# Side-chain preferences of a minibinder against an MPN-family protein

The target was a Mov34/MPN/PAD-1 family protein from Xanthomonadaceae. Its site comprised an exposed strand edge, neighbouring helices and several loops bearing aromatic residues.

Target sequence: MNDLLWEWSWPAVDGSVLVPASLLESLARYRQRAWNFERGGQLFIDPADPRGLVLSVATAPDGRDRAGWTWLELDPNRCKDEIRKYNSLGMRLIGHWHTHPQSVPRISTTDISSVGRFAQANAQFLENPLAVIVGQSPEPEGIQAWLFREGRPLLAQRRVMDTQS

Starting minibinder, 69 residues: NLFYKGLMDPESEEEFERIVDSLYSGEEPPLYVSSSETGKPLTPEETIEFYKKEGYSDEEIEEFKRRVQ

Modelled complex:
């Protein structure tokens, strides 16, 4: 059964990212309450998926991360471990996700700088990372995605996938 | 495909490990900040002010205060 719920796309960008309902439900379970620290992880795609570029994995928060109510620092070693694991399964890193204690999440200048530095340092193999931010709203706008091109965050346009077969 | 360009498809296991070790090798781990343009962590009092501006209910803010005491 096809569980793809959303398509994220960007004007003037060839291609899009397909988002399963199960991945969105996983992210929603990590939604931050006022007393939770920010949390996050990495995002992986499965290039062999015949349906297209499917966002297959959002890795769970890890206890090695450092965090506060309005900030998160991903642990580099858990991130490397995850890359080894998922690459061995044929999957590839496409970006990061994290929570914000905001109803509809906004990408901050610090988030832009951090993802931009990551993209620049890794341009050989992930020049245009995806950033997914999970806010508090249960509405579709409560989970937003940005594609980074040349250091600029481009907000995804969301389309609900057609359920007719 | 823009999303595939530069994905890690190394020529050998040795190249793969070199690439992975170079990822996240910087002195600053990925840092995400929701509350300020400067990226500095907020104190609990500053966090309360941020929550008020974001429209959190008084009950949620009181629960926050209780948990951080």

All structures and outcomes were computed, with nothing measured in a laboratory. Each mutant was built on and compared with the current lead, the best design up to that point. Mutations always refer to the binder.

## The first helix and central strand

In F16Y+D21N+E28R, the original Phe16 had rested on target Arg84 and Asn87, Asp21 had formed a salt bridge with Arg84, and Glu28 had grazed target Arg117. Predicted affinity sank far below that of the starting design. No reliable binding pose emerged. Loss of the salt bridge may have contributed, but the mutations could not be separated.

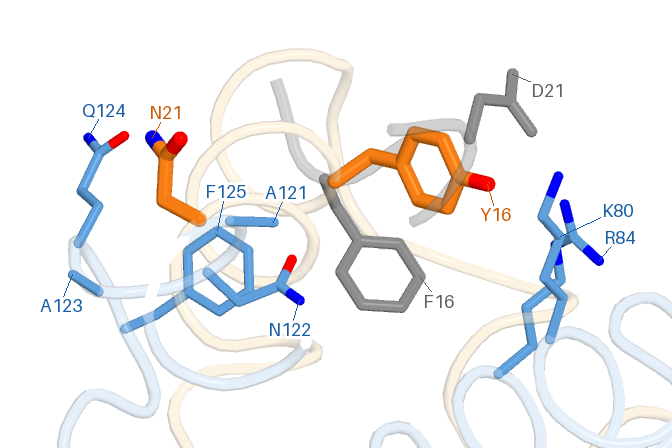
F16Y+D21N overlaid on the earlier pose near target Lys80, Arg84 and Phe125, with old side chains gray, new ones orange and target residues blue. The close-ups each come from a single predicted structure, whose polar contacts are dashed; the text counts only contacts that most of the models share.

L31I+E37Y+Y51K+F64Y replaced residues that had touched, respectively, target Trp71 and Thr110, Thr109, Ala34 and Pro101, and Trp35 and Trp69. The computed outcome was strongly negative for binding. The binder could not be placed with confidence, leaving the cause unresolved.

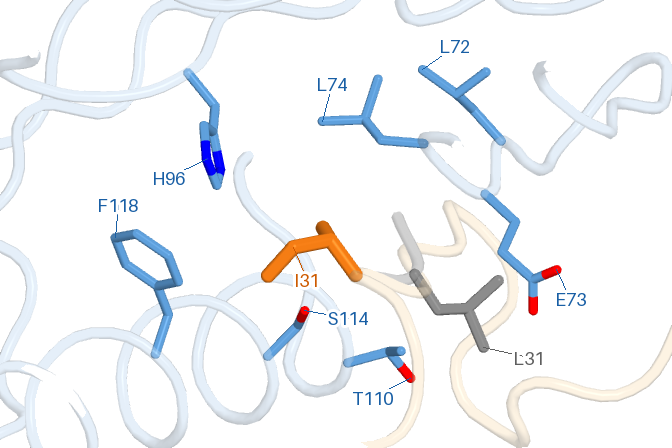
L31I overlaid on the earlier pose near target Leu74, Thr110 and Ser114.

V20Y+F64W enlarged Val20, which had met target Lys80 from the first helix, and Phe64, which had met target Trp35 and Trp69 from the third. With both installed, the design was predicted to be a roughly equivalent binder and was not kept. Tyr20 additionally reached target Arg84, while Trp64 traded target Trp35 for Ala34. Both sites apparently had room for larger rings.

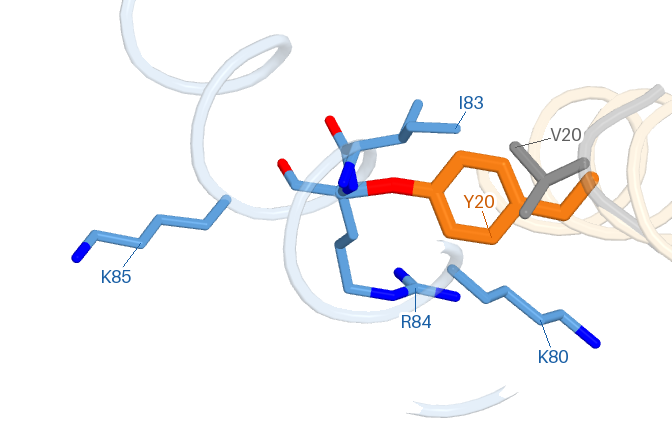
V20Y beside target Lys80, Ile83 and Arg84.

L2P+E37Y+F50G altered loop residues Leu2, against target Val13 and Asn128, and Glu37, against target Thr109, along with Phe50, against target Thr70 and Pro101. Modelled binding was severely impaired, with no dependable pose. Glycine removes the ring and favors helices poorly, so damage to the second helix was one possible cause.

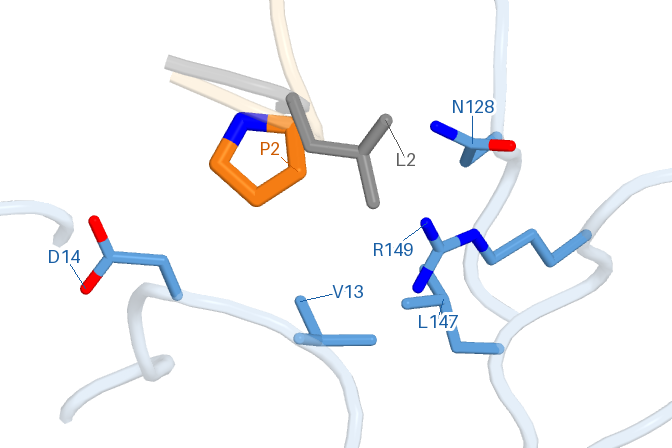
L2P near target Val13, Asn128 and Leu147.

P29L+L31F+S34I changed the central strand and its preceding loop. Pro29 had touched target Glu73 and Pro76, Leu31 had touched target Trp71 and Thr110, and Ser34 had hydrogen-bonded to target Glu38, Thr70 and Gln102. Expected affinity was reduced. Ile34 retained only packing against Thr70, while Leu29 met Pro76 and Phe31 met target Leu74. This polar stretch probably suited a small hydroxyl better than a branched hydrocarbon.

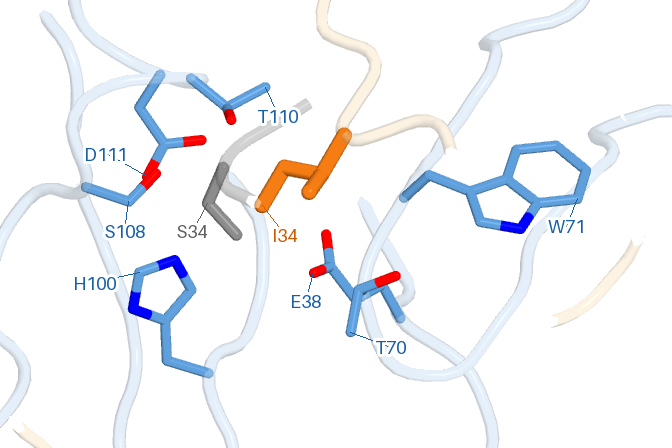
S34I near target Glu38, Thr70 and His100, with the old binder overlaid on the new pose.

## The third helix and connecting loops

E28D+F64N shortened Glu28, barely in reach of target Arg117, and removed the ring that had lain against target Trp35 and Trp69. The pair compromised predicted affinity. Asp28 gained a salt bridge to Arg117, and Asn64 hydrogen-bonded to Trp69 and the target backbone. These polar gains apparently did not replace aromatic packing against the tryptophans.

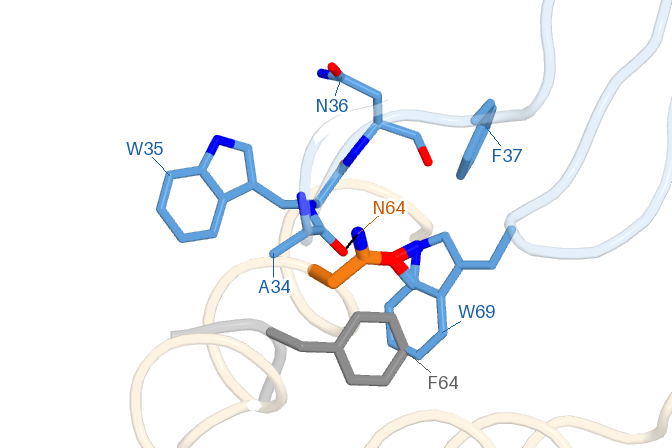
F64N beside target Ala34, Trp35 and Trp69.

M8D+E37D changed two loop residues: Met8 had packed against target Ile83 and Phe125, and Glu37 had bonded to target Thr109 through its backbone. Predicted affinity rose, and this mutant became the current lead. Asp8 formed a salt bridge with target Arg92, while the shorter Asp37 added hydrogen bonds to the side chain and backbone of Thr109. Either could explain the gain. The modelled strand also sat one residue out of its starting register, with binder Val33 replacing Tyr32 opposite target Leu72.

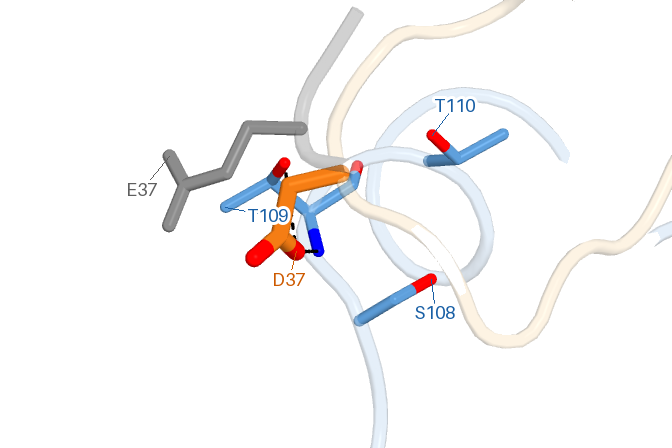
E37D beside target Ser108, Thr109 and Thr110.

## The strand and amino-terminal tail

In L2D+V33F+Y51L+R67K, Leu2 had touched target Val13 and Asn128, Val33 target Leu72 and His98, Tyr51 target Ala34 and Pro101, and Arg67 target Trp35. The computed effect on binding was strongly negative. Phe33 reached more of the target and Lys67 kept Trp35, but Asp2 had no stable partner and Leu51 lost the tyrosine's hydrogen bond to the Ala34 backbone. Those losses, or crowding by Phe33, may have outweighed the added packing.

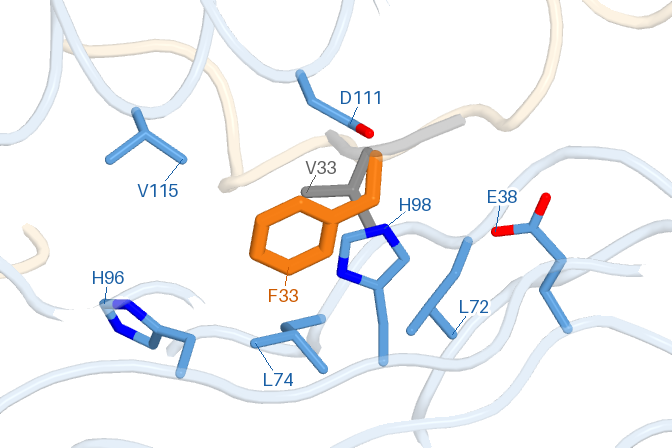
V33F among target Leu72, Leu74, His96 and His98.

E17L+S34R+D37N affected Glu17, salt-bridged to target Arg84, Ser34, bonded to target Thr70, His100, Ser108 and Asp111, and Asp37, bonded to target Thr109. With these installed, the design was expected to be a far inferior binder. No trustworthy pose was found. Arginine was plausibly too large for the enclosed serine site, although two acidic groups were also lost.

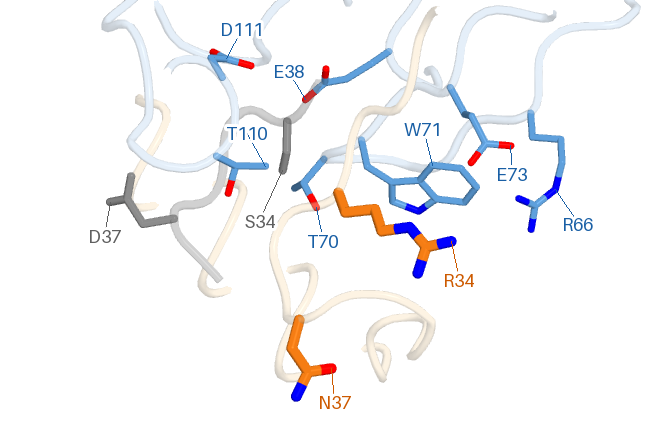
S34R+D37N overlaid on the earlier pose near target Thr70, Trp71 and Asp111.

F3Y+Y4F+V33L changed Phe3, in a hydrophobic patch including target Trp10, Leu53 and Ile94, Tyr4, against target Ile45, Pro47 and Arg92, and Val33, against target Leu72 and His98. Modelled binding improved, and all three mutations were carried forward. Leu33 kept the backbone pairing and reached target Leu74, whereas Tyr3 retained only Leu53 and Phe4 had no consistent contact. A better leucine fit was plausible, since the sparser tail contacts did not explain the gain.

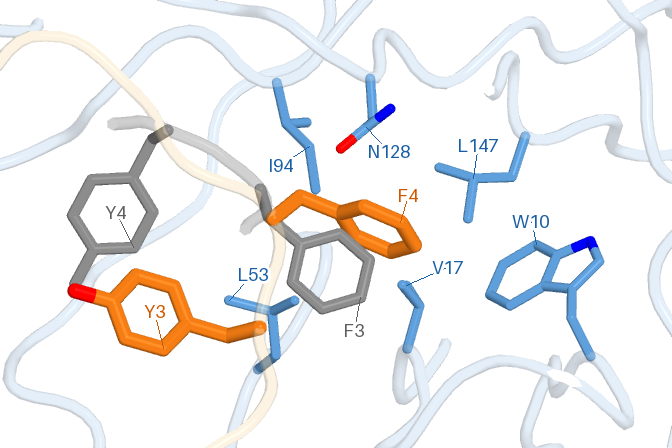
F3Y+Y4F near target Trp10, Leu53 and Ile94, with the old binder overlaid on the new pose.

## Polar contacts flanking the strand

In L7I+Y24F+E54S, the Leu7 backbone had bonded to target Arg92, Tyr24 had hydrogen-bonded to target Gln42 and His96, and Glu54 had engaged target Gln102 and Arg106. Predicted affinity was reduced. Phe24 preserved the ring's packing but lost both hydrogen bonds, Ser54 lost the Arg106 salt bridge, and Ile7 made only glancing contact. New bonds from the Ser54 backbone apparently did not compensate.

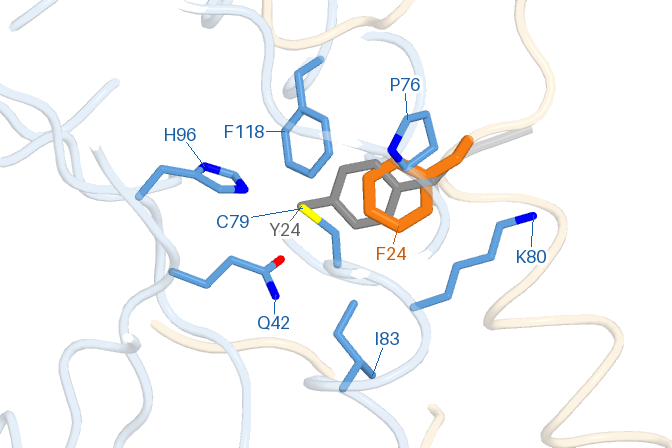
Y24F among target Gln42, Pro76, His96 and Phe118.

Y32E+S36V+E54V replaced Tyr32, lying on target Trp71 and Thr110, Ser36, backbone-bonded to Thr110, and Glu54, paired with target Arg106. The mutations severely compromised computed affinity. Glu32 left Trp71 and sat near target Glu73, suggesting charge repulsion, while the two valines lost their predecessors' polar contacts.

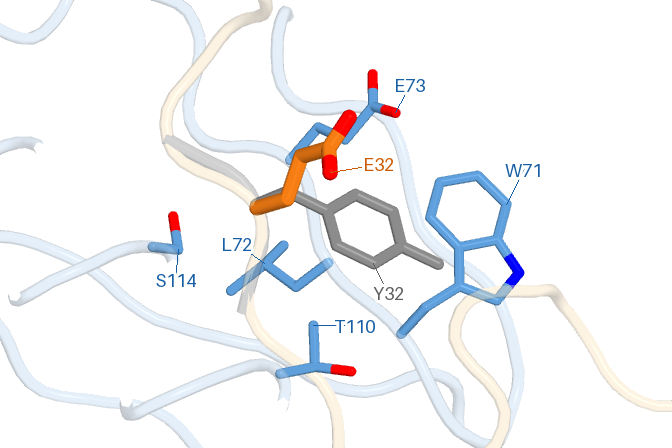
Y32E beside target Trp71, Glu73 and Thr110.

D9E+V20P changed loop residue Asp9, which had no stable target partner, and helical Val20, which had touched target Lys80. Predicted affinity fell far below that of the current lead, and the pose was unresolved. Proline lacks a backbone amide hydrogen and probably disrupted the helix at a position that had tolerated tyrosine.

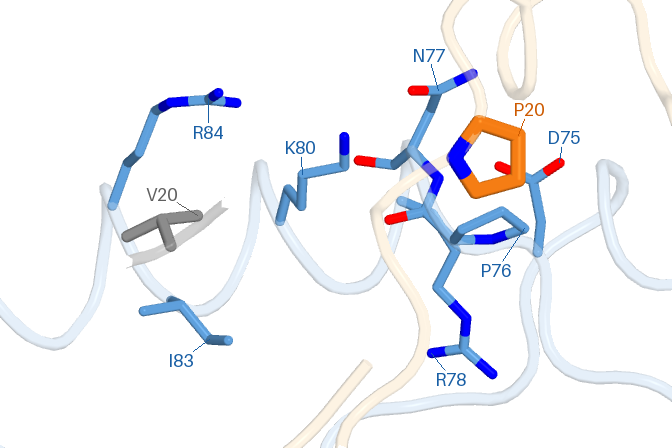
V20P overlaid on the earlier pose near target Lys80, Ile83 and Arg84.

In Y32R+L33F+D37E+Y51L, the old residues had contacted, respectively, target Trp71 and Thr110, Leu74 and His98, Thr109, and Ala34 and Pro101. The computed outcome was again strongly negative for binding. Arg32 gained a salt bridge to target Glu73 and Phe33 packed more widely, but Glu37 and Leu51 lost their hydrogen bonds. Binder Ser36 and Gly39 also lost bonds to Thr110, suggesting that the loop after the strand had been displaced.

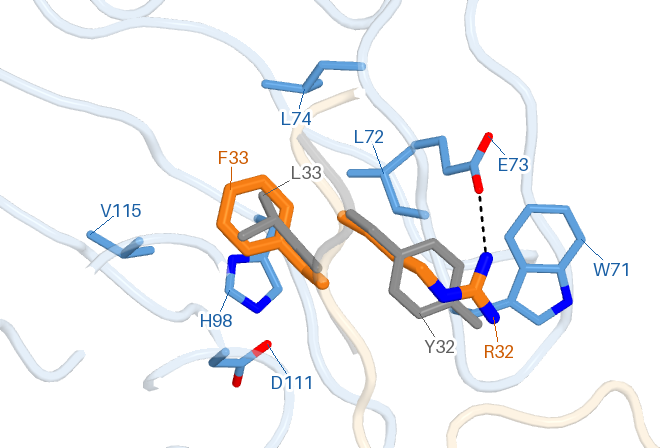
Y32R+L33F beside target Trp71, Glu73, Leu74 and His98.

## The second helix and peripheral contacts

F4L+Y51L+R67K replaced Phe4, without a steady contact, Tyr51, bonded to the backbone of target Ala34, and Arg67, resting on target Trp35. The result was predicted to be an inferior binder. Leu4 gained backbone pairing with target Leu93 and Lys67 kept Trp35, but Leu51 scarcely reached the target. Loss of the tyrosine's reach and hydroxyl was the likeliest cause, although it was not tested alone.

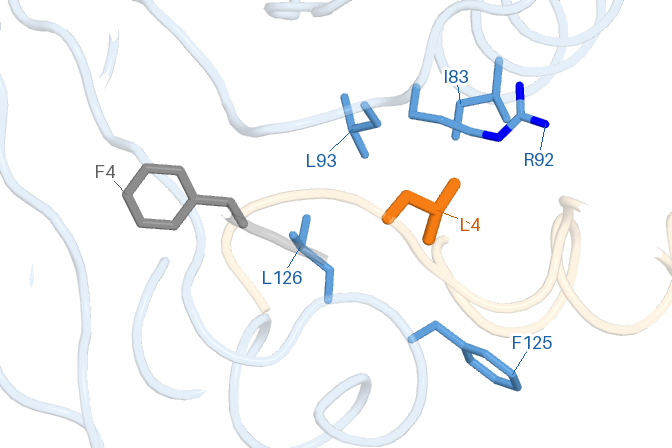
F4L near target Leu93 and Phe125, with the old binder overlaid on the new pose.

In L33Y+T38V+P44R+F50V, Leu33 had met target Leu74 and His98, Thr38 had brushed target Thr110, and Pro44 and Phe50 had rested on target Trp69 and Thr70, respectively. Modelled binding was greatly impaired. Tyr33 extended to target Asp111 and Val38 to target Arg106 and Ser108, while Arg44 and Val50 switched to target Trp35 and Pro138. An oversized residue at position 33 or a shifted second helix could have been responsible.

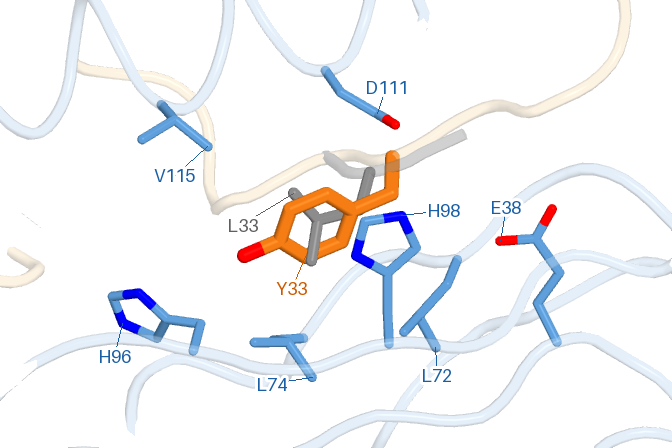
L33Y among target Leu72, Leu74, His98 and Asp111.

G6A+V20L+T38S+Y56I changed two marginal loop contacts, Gly6 and Thr38, together with Val20, against target Lys80, and Tyr56, hydrogen-bonded to target Pro101 and Gln136. Expected affinity improved, and the mutant became the current lead. Leu20 spread across target Lys80, Ile83 and Arg84, Ile56 kept only packing against Pro101, and Ala6 and Ser38 stayed marginal. Binder Asp37 and Glu60 gained salt bridges to target Arg106 and Arg33, respectively. These bridges and the leucine packing may have offset the lost hydrogen bonds.

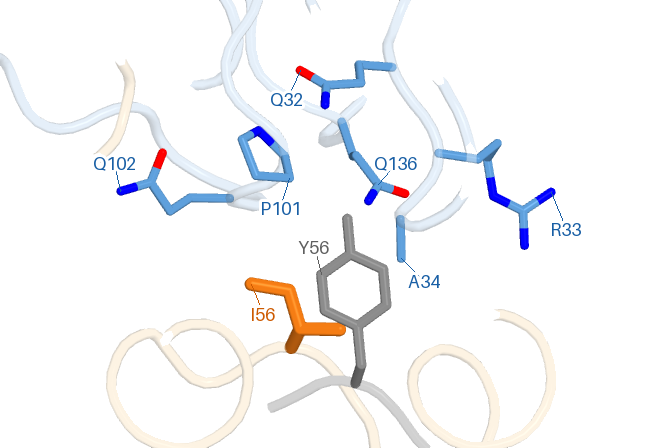
Y56I near target Arg33, Pro101 and Gln136.

## The interface as a whole

The best design combined M8D+E37D, F3Y+Y4F+V33L and G6A+V20L+T38S+Y56I. It had a confidently modelled interface and was predicted to bind far better than the starting design.

Final sequence: NLYFKALDDPESEEEFERILDSLYSGEEPPLYLSSSDSGKPLTPEETIEFYKKEGISDEEIEEFKRRVQ

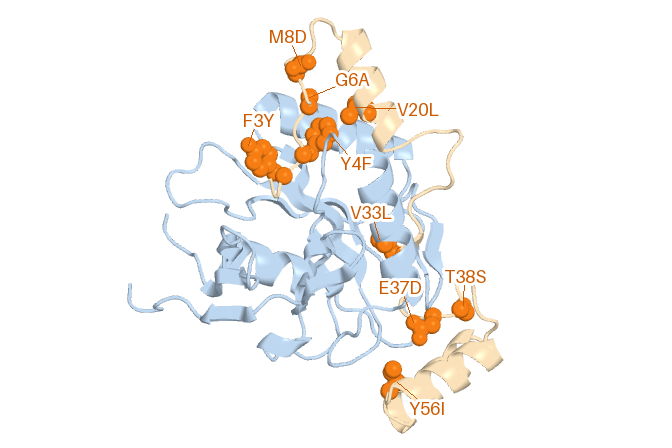
The final complex, with the target pale blue, the binder pale orange and side chains that differ from the start as orange spheres.

Because mutations always came in groups, individual preferences remained inferences. The predictions favored a binder strand paired with target Leu72, carrying tyrosine at position 32 against target Trp71, a medium aliphatic residue at 33, a small serine at 34 and, just beyond, a short aspartate at 37 against target Thr109. Around this core, they favored leucine at binder position 20, hydrogen-bonding tyrosines at 24 and 51, glutamate at 54 facing target Arg106, and phenylalanine or tryptophan at 64 against target Trp69. The tail accepted several substitutions, and its contacts varied.

The predictions disfavored combinations that placed aromatic rings at binder position 33, bulk at 34, an acid at 32 beside target Glu73, or proline at 20 and glycine at 50 within the helices. Added contacts often failed to make up for lost hydrogen bonds or aromatic packing at these core positions.